Fitting a minibinder to a Paenibacillus HAD-superfamily hydrolase

This site posed a problem of mixed chemistry. On one side, a target helix offered nonpolar side chains to pack against. On the other, loops presented backbone groups and polar side chains, which give up water at a cost unless something replaces its hydrogen bonds. The binder had to suit both.

The target was a HAD-superfamily hydrolase from Paenibacillus: MIKAILFDFDGLILDTETTEFIAFQEICRQYDYEMPLDVWSQWTGATDSVQRACRHLEQAIGAPLDHDVIRSRHGEVFRGMIATADLLPGVVEKLEEGKRRGLRIGLATSAHYDWAVGYVKKYGLLDYFDCIRTKEDVIRSKPDPQIYREALAGLSIEPQEAITFEDSLFGLQAAKAAGVYCVVVPNALTQAFTFEQADLRLQSLLEMDLEQIIARVTRH

The starting minibinder had 93 residues: SAAELFQLKVQLYYIRRELIGIGPDQFERVQRKLHRLLAAARHAASLPGASGEFDDLVRRIERVIEKVERAEERGPASLPELFPADDPDFDVT

Predicted structure:
């Protein structure tokens, strides 16, 4: 019996993933370089993706770069773009469906508390969440299951009583390692991945209501 | 620019996601988003030195608008026929 739904933040609530690529592409323009999407996508989900992108840019232009300066410029462009971003489709609808069904609702994110909760408050979503777990609550980030185990404990539920929504391979791996049902809704960068371990793959959070999702993921 | 082109493609991609679960009273909102996106793509295509990929994107958005108009007339049940799962008009690459 499903008692809770859990949400990732990055790439599920806000499109931070494509925004990071776009922001770095603006840096590359200053050097007359165009970062290939297939090169960037190799680093999707890596904690050092910007460092790798800086090294790639150095090689492409044939000159050393100050990585701290590049990281700072990238961060500034990224924050400017994401500040005006809309919620991804279906977020509010799924939160409302969870409330109507009396489900507990959790947020389990590798993002920092101030970052994630800042946007949750900005969009008026805070009251939906019964439990929020962030980078500060764990020693190891996804794909380690710790963030999901912390969220389950905070909601006082068993792993098989929860469905999580994820957009990435690392998020899927973390959820399955914690024993949680995982519905994957790929973002624009991860849509080409197969997500073999997913309990269900949707093209959109709007594709299927929670009653249908619960029936599909709990079916034997 | 390549970043601008990608950003417009991503906006179209997420409009696709919104269409999947659309109700009959939401078509007008999606059409407004599409027309704003079309205007942005046409503007980018008109700039000196613009890639021909912007013209391709304009054509993709125009096709999507036409299909949404048809879905609006027939109802949301027609959306799977009009927008198959791997529709290349929504590729971001």
């Amino acid at each position: 019996m499903i008692k809770a739904i859990l949400f990732d933040f990055d790439g599920l609530i806000l499109d931070t993933e494509t925004t990071e690529f776009i922001a770095f592409q603006e840096i590359c323009r200053q050097y007359d370089y165009e970062m290939p999407l297939d090169v960037w996508s190799q680093w999707t989900g890596a904690t050092d993706s910007v460092q790798r992108a800086c090294r790639h840019l150095e090689q492409a232009i044939g000159a050393p770069l100050d990585h701290d300066v590049i990281r700072s410029r990238h961060g500034e462009v990224f924050r400017g773009m994401i500040a005006t971003a809309d919620l991804l489709p279906g977020v509010v609808e799924k939160l409302e469906e969870g409330k109507r069904r009396g489900l507990r609702i959790g947020l389990a994110t590798s993002a920092h508390y101030d970052w994630a909760v800042g946007y949750v408050k900005k969009y008026g979503l805070l009251d939906y969440f019964d439990c929020i777990r962030t980078k500060e609550d764990v020693i190891r980030s996804k794909p380690d299951p710790q963030i999901y185990r912390e969220a389950l404990a905070g909601l006082s539920i068993e792993p098989q009583e929860a469905i999580t929504f994820e957009d990435s391979l690392f998020g899927l791996q973390a959820a399955k390692a914690a024993g949680v049902y995982c519905v994957v809704v790929p973002n624009a960068l991860t849509q080409a991945f197969t997500f073999e371990q997913a309990d269900l793959r949707l093209q959109s959070l709007l594709e299927m209501d929670l009653e249908q999702i619960i029936a599909r993921v709990t079916r034997h | 620019s390549a970043a601008e082109l990608f950003q417009l493609k991503v906006q179209l991609y997420y409009i696709r996601r919104e269409l999947i679960g659309i109700g009959p009273d939401q078509f007008e909102r999606v059409q407004r988003k599409l027309h704003r996106l079309l205007a942005a793509a046409r503007h980018a295509a008109s700039l000196p030195g613009a890639s021909g990929e912007f013209d391709d994107l304009v054509r993709r958005i125009e096709r999507v608008i036409e299909k949404v108009e048809r879905a609006e007339e027939r109802g949301p049940a027609s959306l799977p026929e009009l927008f198959p799962a791997d529709d290349p008009d929504f590729d971001v690459t």

Every structure and binding effect here was computed, and none was measured. The binder laid its first helix across the site, from the target's Phe21 and Ile22 to its loops around Pro89, Ala188 and Ser204. Each variant was built on, and compared with, the best design so far, called the parent.

Variant 1 combined Tyr13Val and Ala85Gln. Tyr13 had hydrogen-bonded to the backbone of target Pro186 and packed against Asn187, Ala188 and Gln191, while Ala85, in a binder loop, grazed target Gln203. Computed binding went down. Gln85 settled against Gln203, but Val13 only brushed Gln191. Contacts gained elsewhere apparently did not make up for the missing ring, although neither substitution was tested alone.

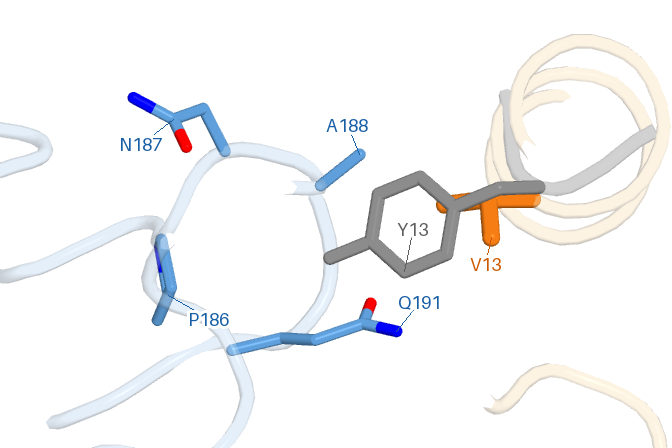
Tyr13Val beside target Pro186, Asn187, Ala188 and Gln191, with the old side chain gray, the new one orange and the target's residues blue. These views use one predicted model apiece and draw its polar contacts as dashes; the text follows the consensus of the predictions, so the two can differ.

Variant 2 carried Tyr14Val and Arg16Val. Tyr14 had lain against target Asp15, Leu88, Pro89 and Ala188, with a hydrogen bond to the Ala188 backbone, and Arg16 had hydrogen-bonded to target Gln203. The pair brought computed binding down. Val14 reached only Leu88 and Pro89, and Val16 made no lasting contact. Short, nonpolar side chains could replace neither hydrogen bond, so either loss may have mattered.

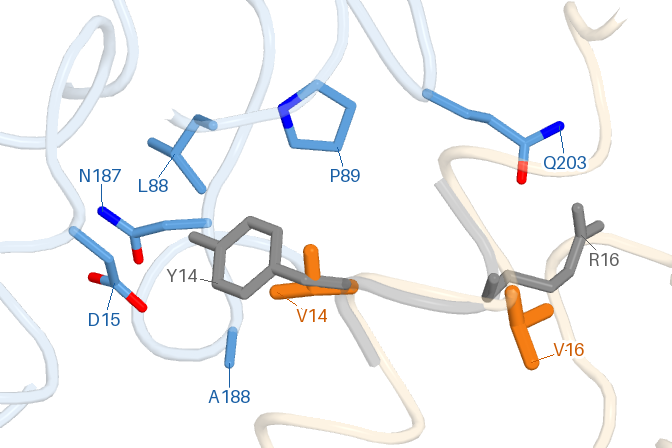
Tyr14Val and Arg16Val with target Asp15, Leu88, Pro89, Ala188 and Gln203.

Variant 3, Asp25Arg, reversed the charge of a binder loop residue that had no steady contact with the target. Computed binding held level. Arginine found no partner either, probably because the position lay too far from the target.

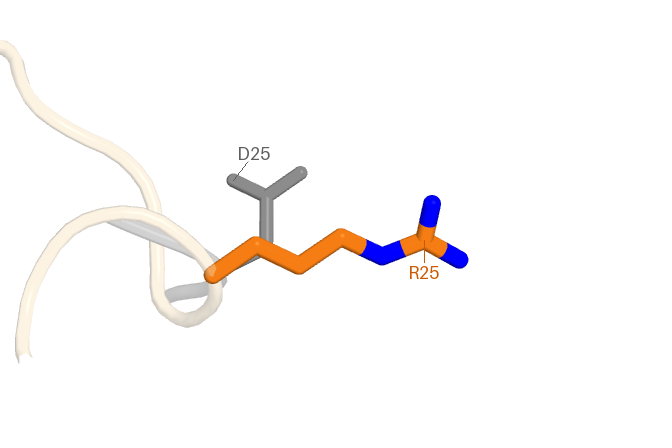
Asp25Arg, with no target residue near enough to be drawn.

Variant 4 paired Arg17Phe with Ile20Met. Arg17 had packed against target Pro89, Gln203 and Ser204 and hydrogen-bonded to the backbone of Pro186 and Gln203. Ile20 had touched target Gln203, Ser204 and Glu207. Computed binding hardly moved. Phe17 lost those hydrogen bonds but added target Val185 to its packing, and Met20 reached Leu206 in place of Gln203. New nonpolar contact may have offset the polar losses.

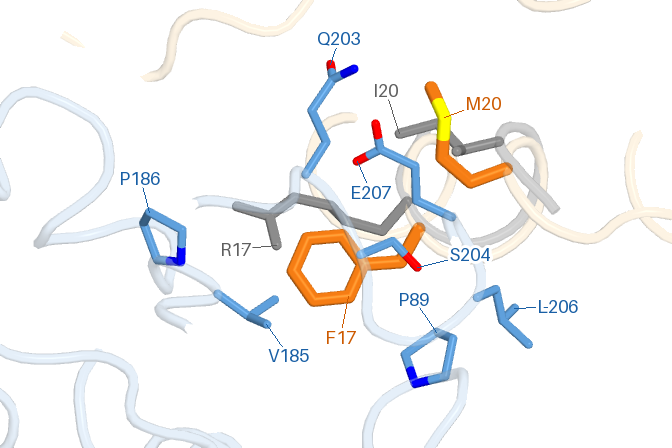
Arg17Phe and Ile20Met among target Pro89, Val185, Pro186, Gln203, Ser204, Leu206 and Glu207.

Variant 5 introduced Lys9Leu and Gly21Glu. Lys9 had made no steady target contact, and Gly21 had just reached target Leu206. Down went computed binding. Leu9 stayed clear of the target and Glu21 still only skimmed Leu206, so the contacts did not explain the drop.

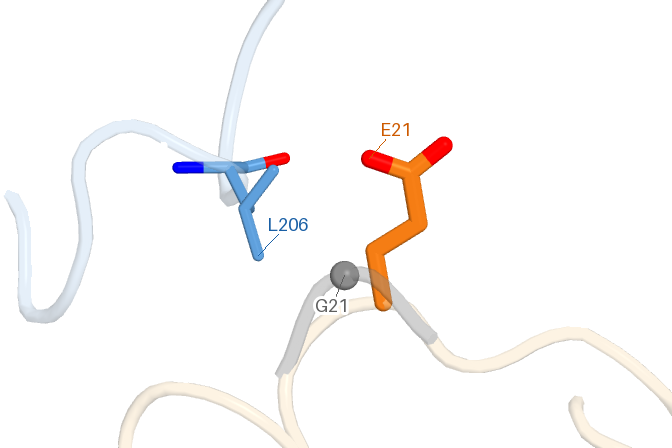
Gly21Glu next to target Leu206.

Variant 6, Tyr14Phe, removed just the hydroxyl from the residue that spanned target Asp15, Leu88, Pro89 and Ala188 and bonded to the Ala188 backbone. Computed binding went down. Phe14 kept Asp15 and Leu88 but lost the hydrogen bond and its packing on Pro89 and Ala188. This single substitution suggested that the hydroxyl both satisfied a backbone group and held the ring in place.

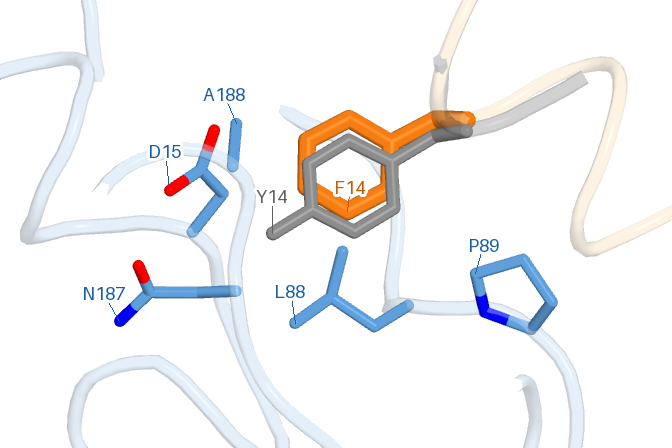
Tyr14Phe with target Asp15, Leu88, Pro89, Asn187 and Ala188.

Variant 7 joined Arg17Phe to Ile20Gln. In the parent, Arg17 bridged target Pro89, Pro186, Gln203 and Ser204, and Ile20 rested on Gln203, Ser204 and Glu207. Computed binding stayed about the same. Phe17 packed on Pro89, Gln203 and Ser204 without hydrogen bonds, while Gln20 bonded to Ser204 and touched target Leu206. At least alongside Phe17, position 20 seemed to accept polar and nonpolar side chains alike.

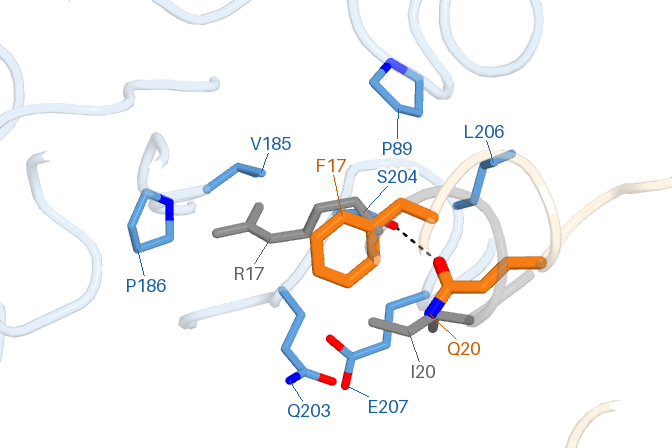
Arg17Phe and Ile20Gln near target Pro89, Pro186, Gln203, Ser204, Leu206 and Glu207.

Variant 8 made the substitutions Ser1Asp and Val10Leu. Ser1 had glanced off target Arg29, and Val10 had packed against target Thr18. Computed binding went down sharply, and the binder could no longer be placed reliably. Leucine may have been too large for the space over Thr18, but an effect of Asp1 could not be excluded.

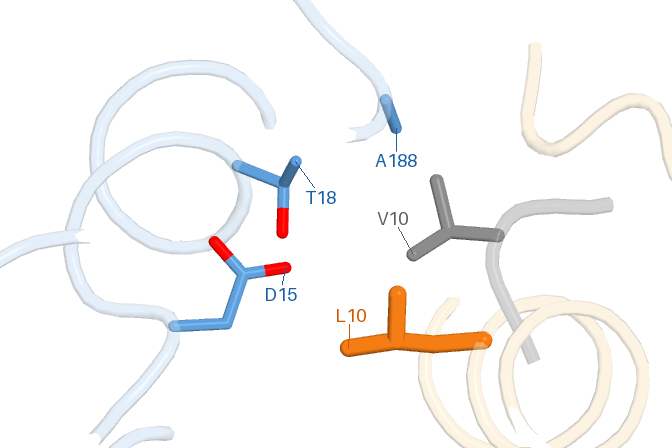
Val10Leu beside target Asp15, Thr18 and Ala188.

Variant 9 combined Tyr14Gln and Glu18Leu. Tyr14 had supplied its ring contacts and its bond to the target's Ala188 backbone, and Glu18 had leaned on target Pro89. The result was a steep fall in computed binding, with no trustworthy model of the complex. Glutamine can form hydrogen bonds but lacks tyrosine's reach and flat face. Given variant 6, losing Tyr14 was the likelier cause, though Leu18 may have contributed.

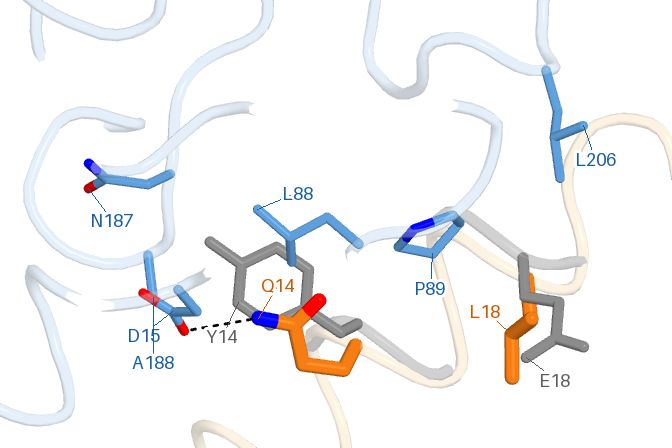
Tyr14Gln and Glu18Leu with target Asp15, Leu88, Pro89, Ala188 and Leu206.

Variant 10 brought together Gln7Arg and Val68Ala. Gln7 had packed against target Ile22, while Val68, in the binder's third helix, had no steady target contact. Computed binding went up, and this design replaced the starting one as the parent. Arg7 still lay on Ile22, Ala68 remained off the interface, and binder Val92 now touched target Ala188. Arginine's long aliphatic stem may have suited Ile22, but the contacts left the gain unexplained, and neither substitution could be credited alone.

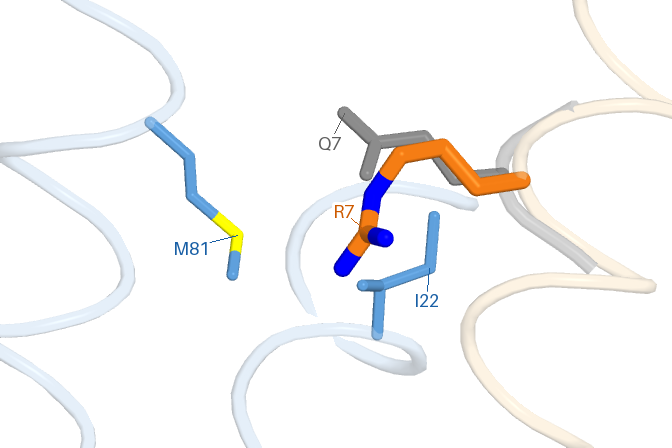
Gln7Arg with target Ile22 and Met81.

Variant 11, Thr93Ile, changed the binder's C-terminal residue, which had lightly touched target Leu37. Computed binding was essentially unchanged. Ile93 packed against target Leu37 and Leu189, a reasonable nonpolar match, but contacts from a presumably mobile chain end may have been worth little.

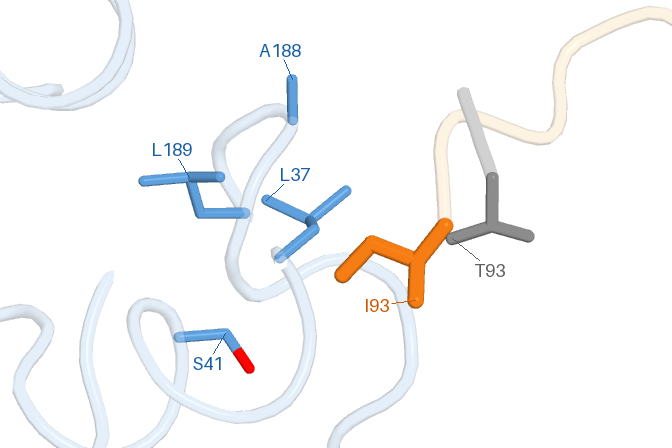
Thr93Ile near target Leu37, Ser41, Ala188 and Leu189.

Variant 12 carried Arg7Asp and Tyr13Lys. Arg7 had covered target Ile22, and Tyr13 had packed on target Asn187, Ala188 and Gln191 while bonding to that loop's backbone. Computed binding plunged, and no dependable binding arrangement emerged. A short carboxylate is a poor partner for isoleucine, and a flexible, charged lysine cannot mimic a ring, so either substitution could have been responsible.

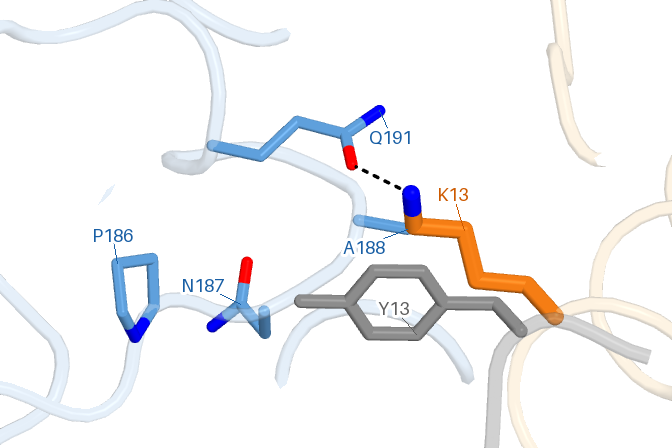
Tyr13Lys against target Pro186, Asn187, Ala188 and Gln191.

Variant 13 was Ala85Pro, at the binder loop position that grazed target Gln203. It left computed binding about where it had been. Pro85 packed more fully on Gln203, but this peripheral contact appeared to add little.

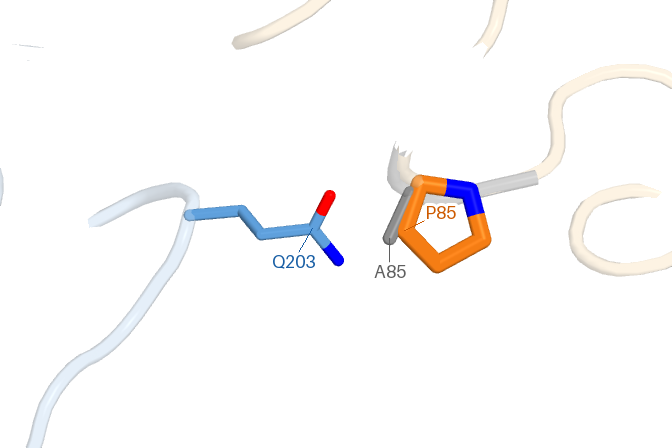
Ala85Pro beside target Gln203.

Variant 14, Glu18Ala, shortened the side chain that leaned on target Pro89. There was no real change in computed binding. Ala18 still touched Pro89, which implied that the contact needed only the base of the side chain and not the carboxylate.

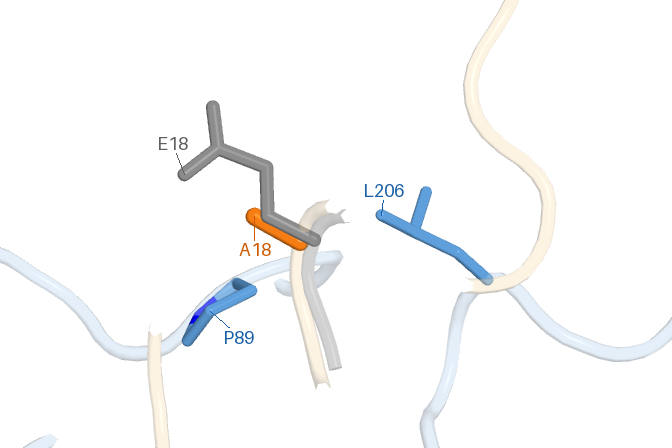
Glu18Ala with target Pro89 and Leu206.

Variant 15 was Arg17Gln. In the current parent, Arg17 packed on target Pro89 and Ser204 and bonded to Ser204 through its own backbone, but no longer showed its bonds to the Pro186 and Gln203 backbone. Computed binding went up, and the variant became the parent. Gln17 kept the existing contacts and restored both missing bonds, while binder Ala85 packed on Gln203. A shorter, neutral amide probably satisfied these backbone groups at less cost in flexibility and desolvation than arginine.

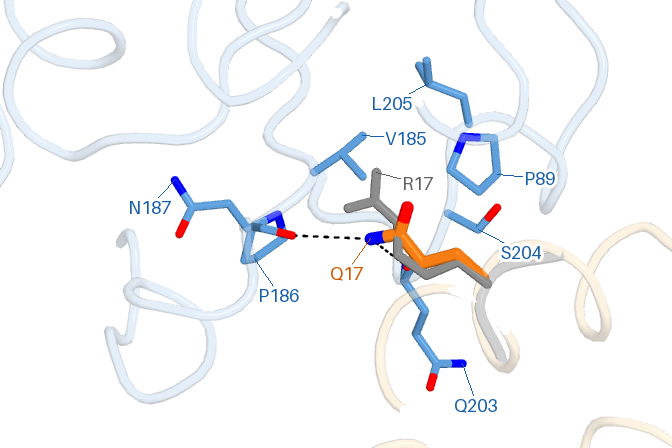
Arg17Gln among target Pro89, Val185, Pro186, Gln203 and Ser204.

Variant 16, Tyr13Phe, took the hydroxyl from a residue that now hydrogen-bonded to the backbone of target Pro186 and Asn187 and packed on Asn187, Ala188 and Gln191. Computed binding remained much the same. Phe13 lost both bonds but kept all its packing, and binder Ala85 eased away from target Gln203. Here, unlike at position 14, the ring seemed sufficient, consistent with the declines in the valine and lysine variants.

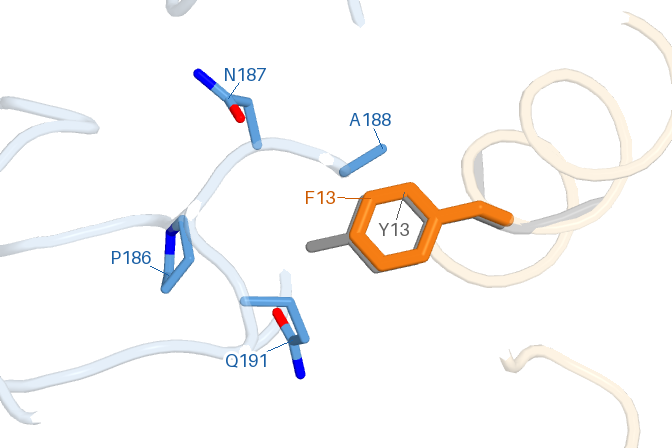
Tyr13Phe with target Pro186, Asn187, Ala188 and Gln191.

Variant 17, Glu18Met, put an uncharged side chain in place of the glutamate resting on target Pro89. Computed binding went neither up nor down appreciably. Met18 also packed on Pro89; elsewhere, binder Lys33 formed a salt bridge with target Asp86, and binder Ala85 lost its packing on Gln203. As with alanine, the outer part of the side chain seemed to matter little.

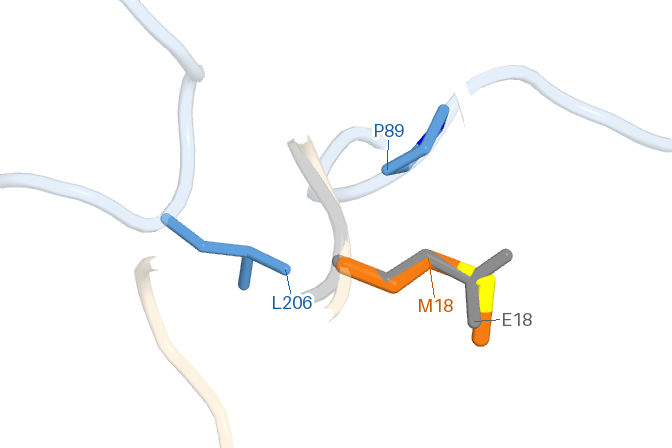
Glu18Met next to target Pro89 and Leu206.

The best design overall was variant 15, which carried Gln7Arg, Val68Ala and Arg17Gln. Its modelled interface was a confident one, and its computed binding stood far above that of the start.

Its sequence was: SAAELFRLKVQLYYIRQELIGIGPDQFERVQRKLHRLLAAARHAASLPGASGEFDDLVRRIERVIEKAERAEERGPASLPELFPADDPDFDVT

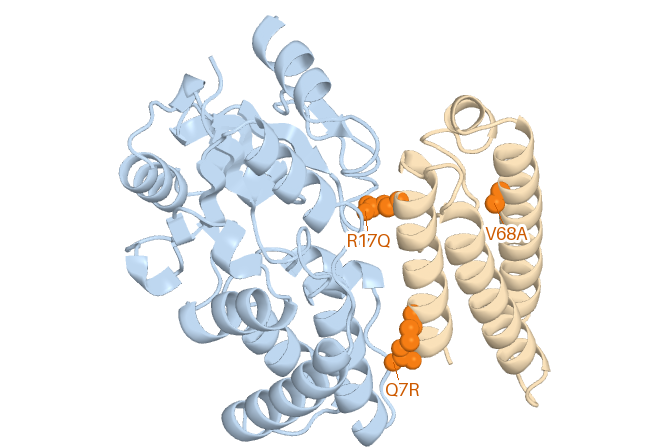
The whole final complex, with the target pale blue, the binder pale orange and the side chains that differ from the start as orange spheres.

For this target, the predictions favored a helix carrying the interface on binder positions 6, 7, 10, 13, 14 and 17. Phe6, never varied, covered the target's Thr18, Phe21, Ile22, Leu37 and Leu189. Beside it, the predictions favored a long side chain such as Arg7 over target Ile22 and a compact Val10 over Thr18, though that evidence came from paired substitutions. Position 13 called for an aromatic ring, with or without a hydroxyl. Position 14 called for tyrosine itself, bonded to the target's Ala188 backbone, and position 17 did best with glutamine, bonded to the backbone of target Pro186 and Gln203.

Binder positions 18, 20, 25, 85 and 93 tolerated some changes, but extra packing at the edges brought no predicted gain. The predictions argued against removing the Tyr14 hydroxyl or replacing either central ring with a small or flexible side chain and, less certainly, against leucine at position 10, aspartate at position 7 and loss of the bond from binder Arg16 to target Gln203.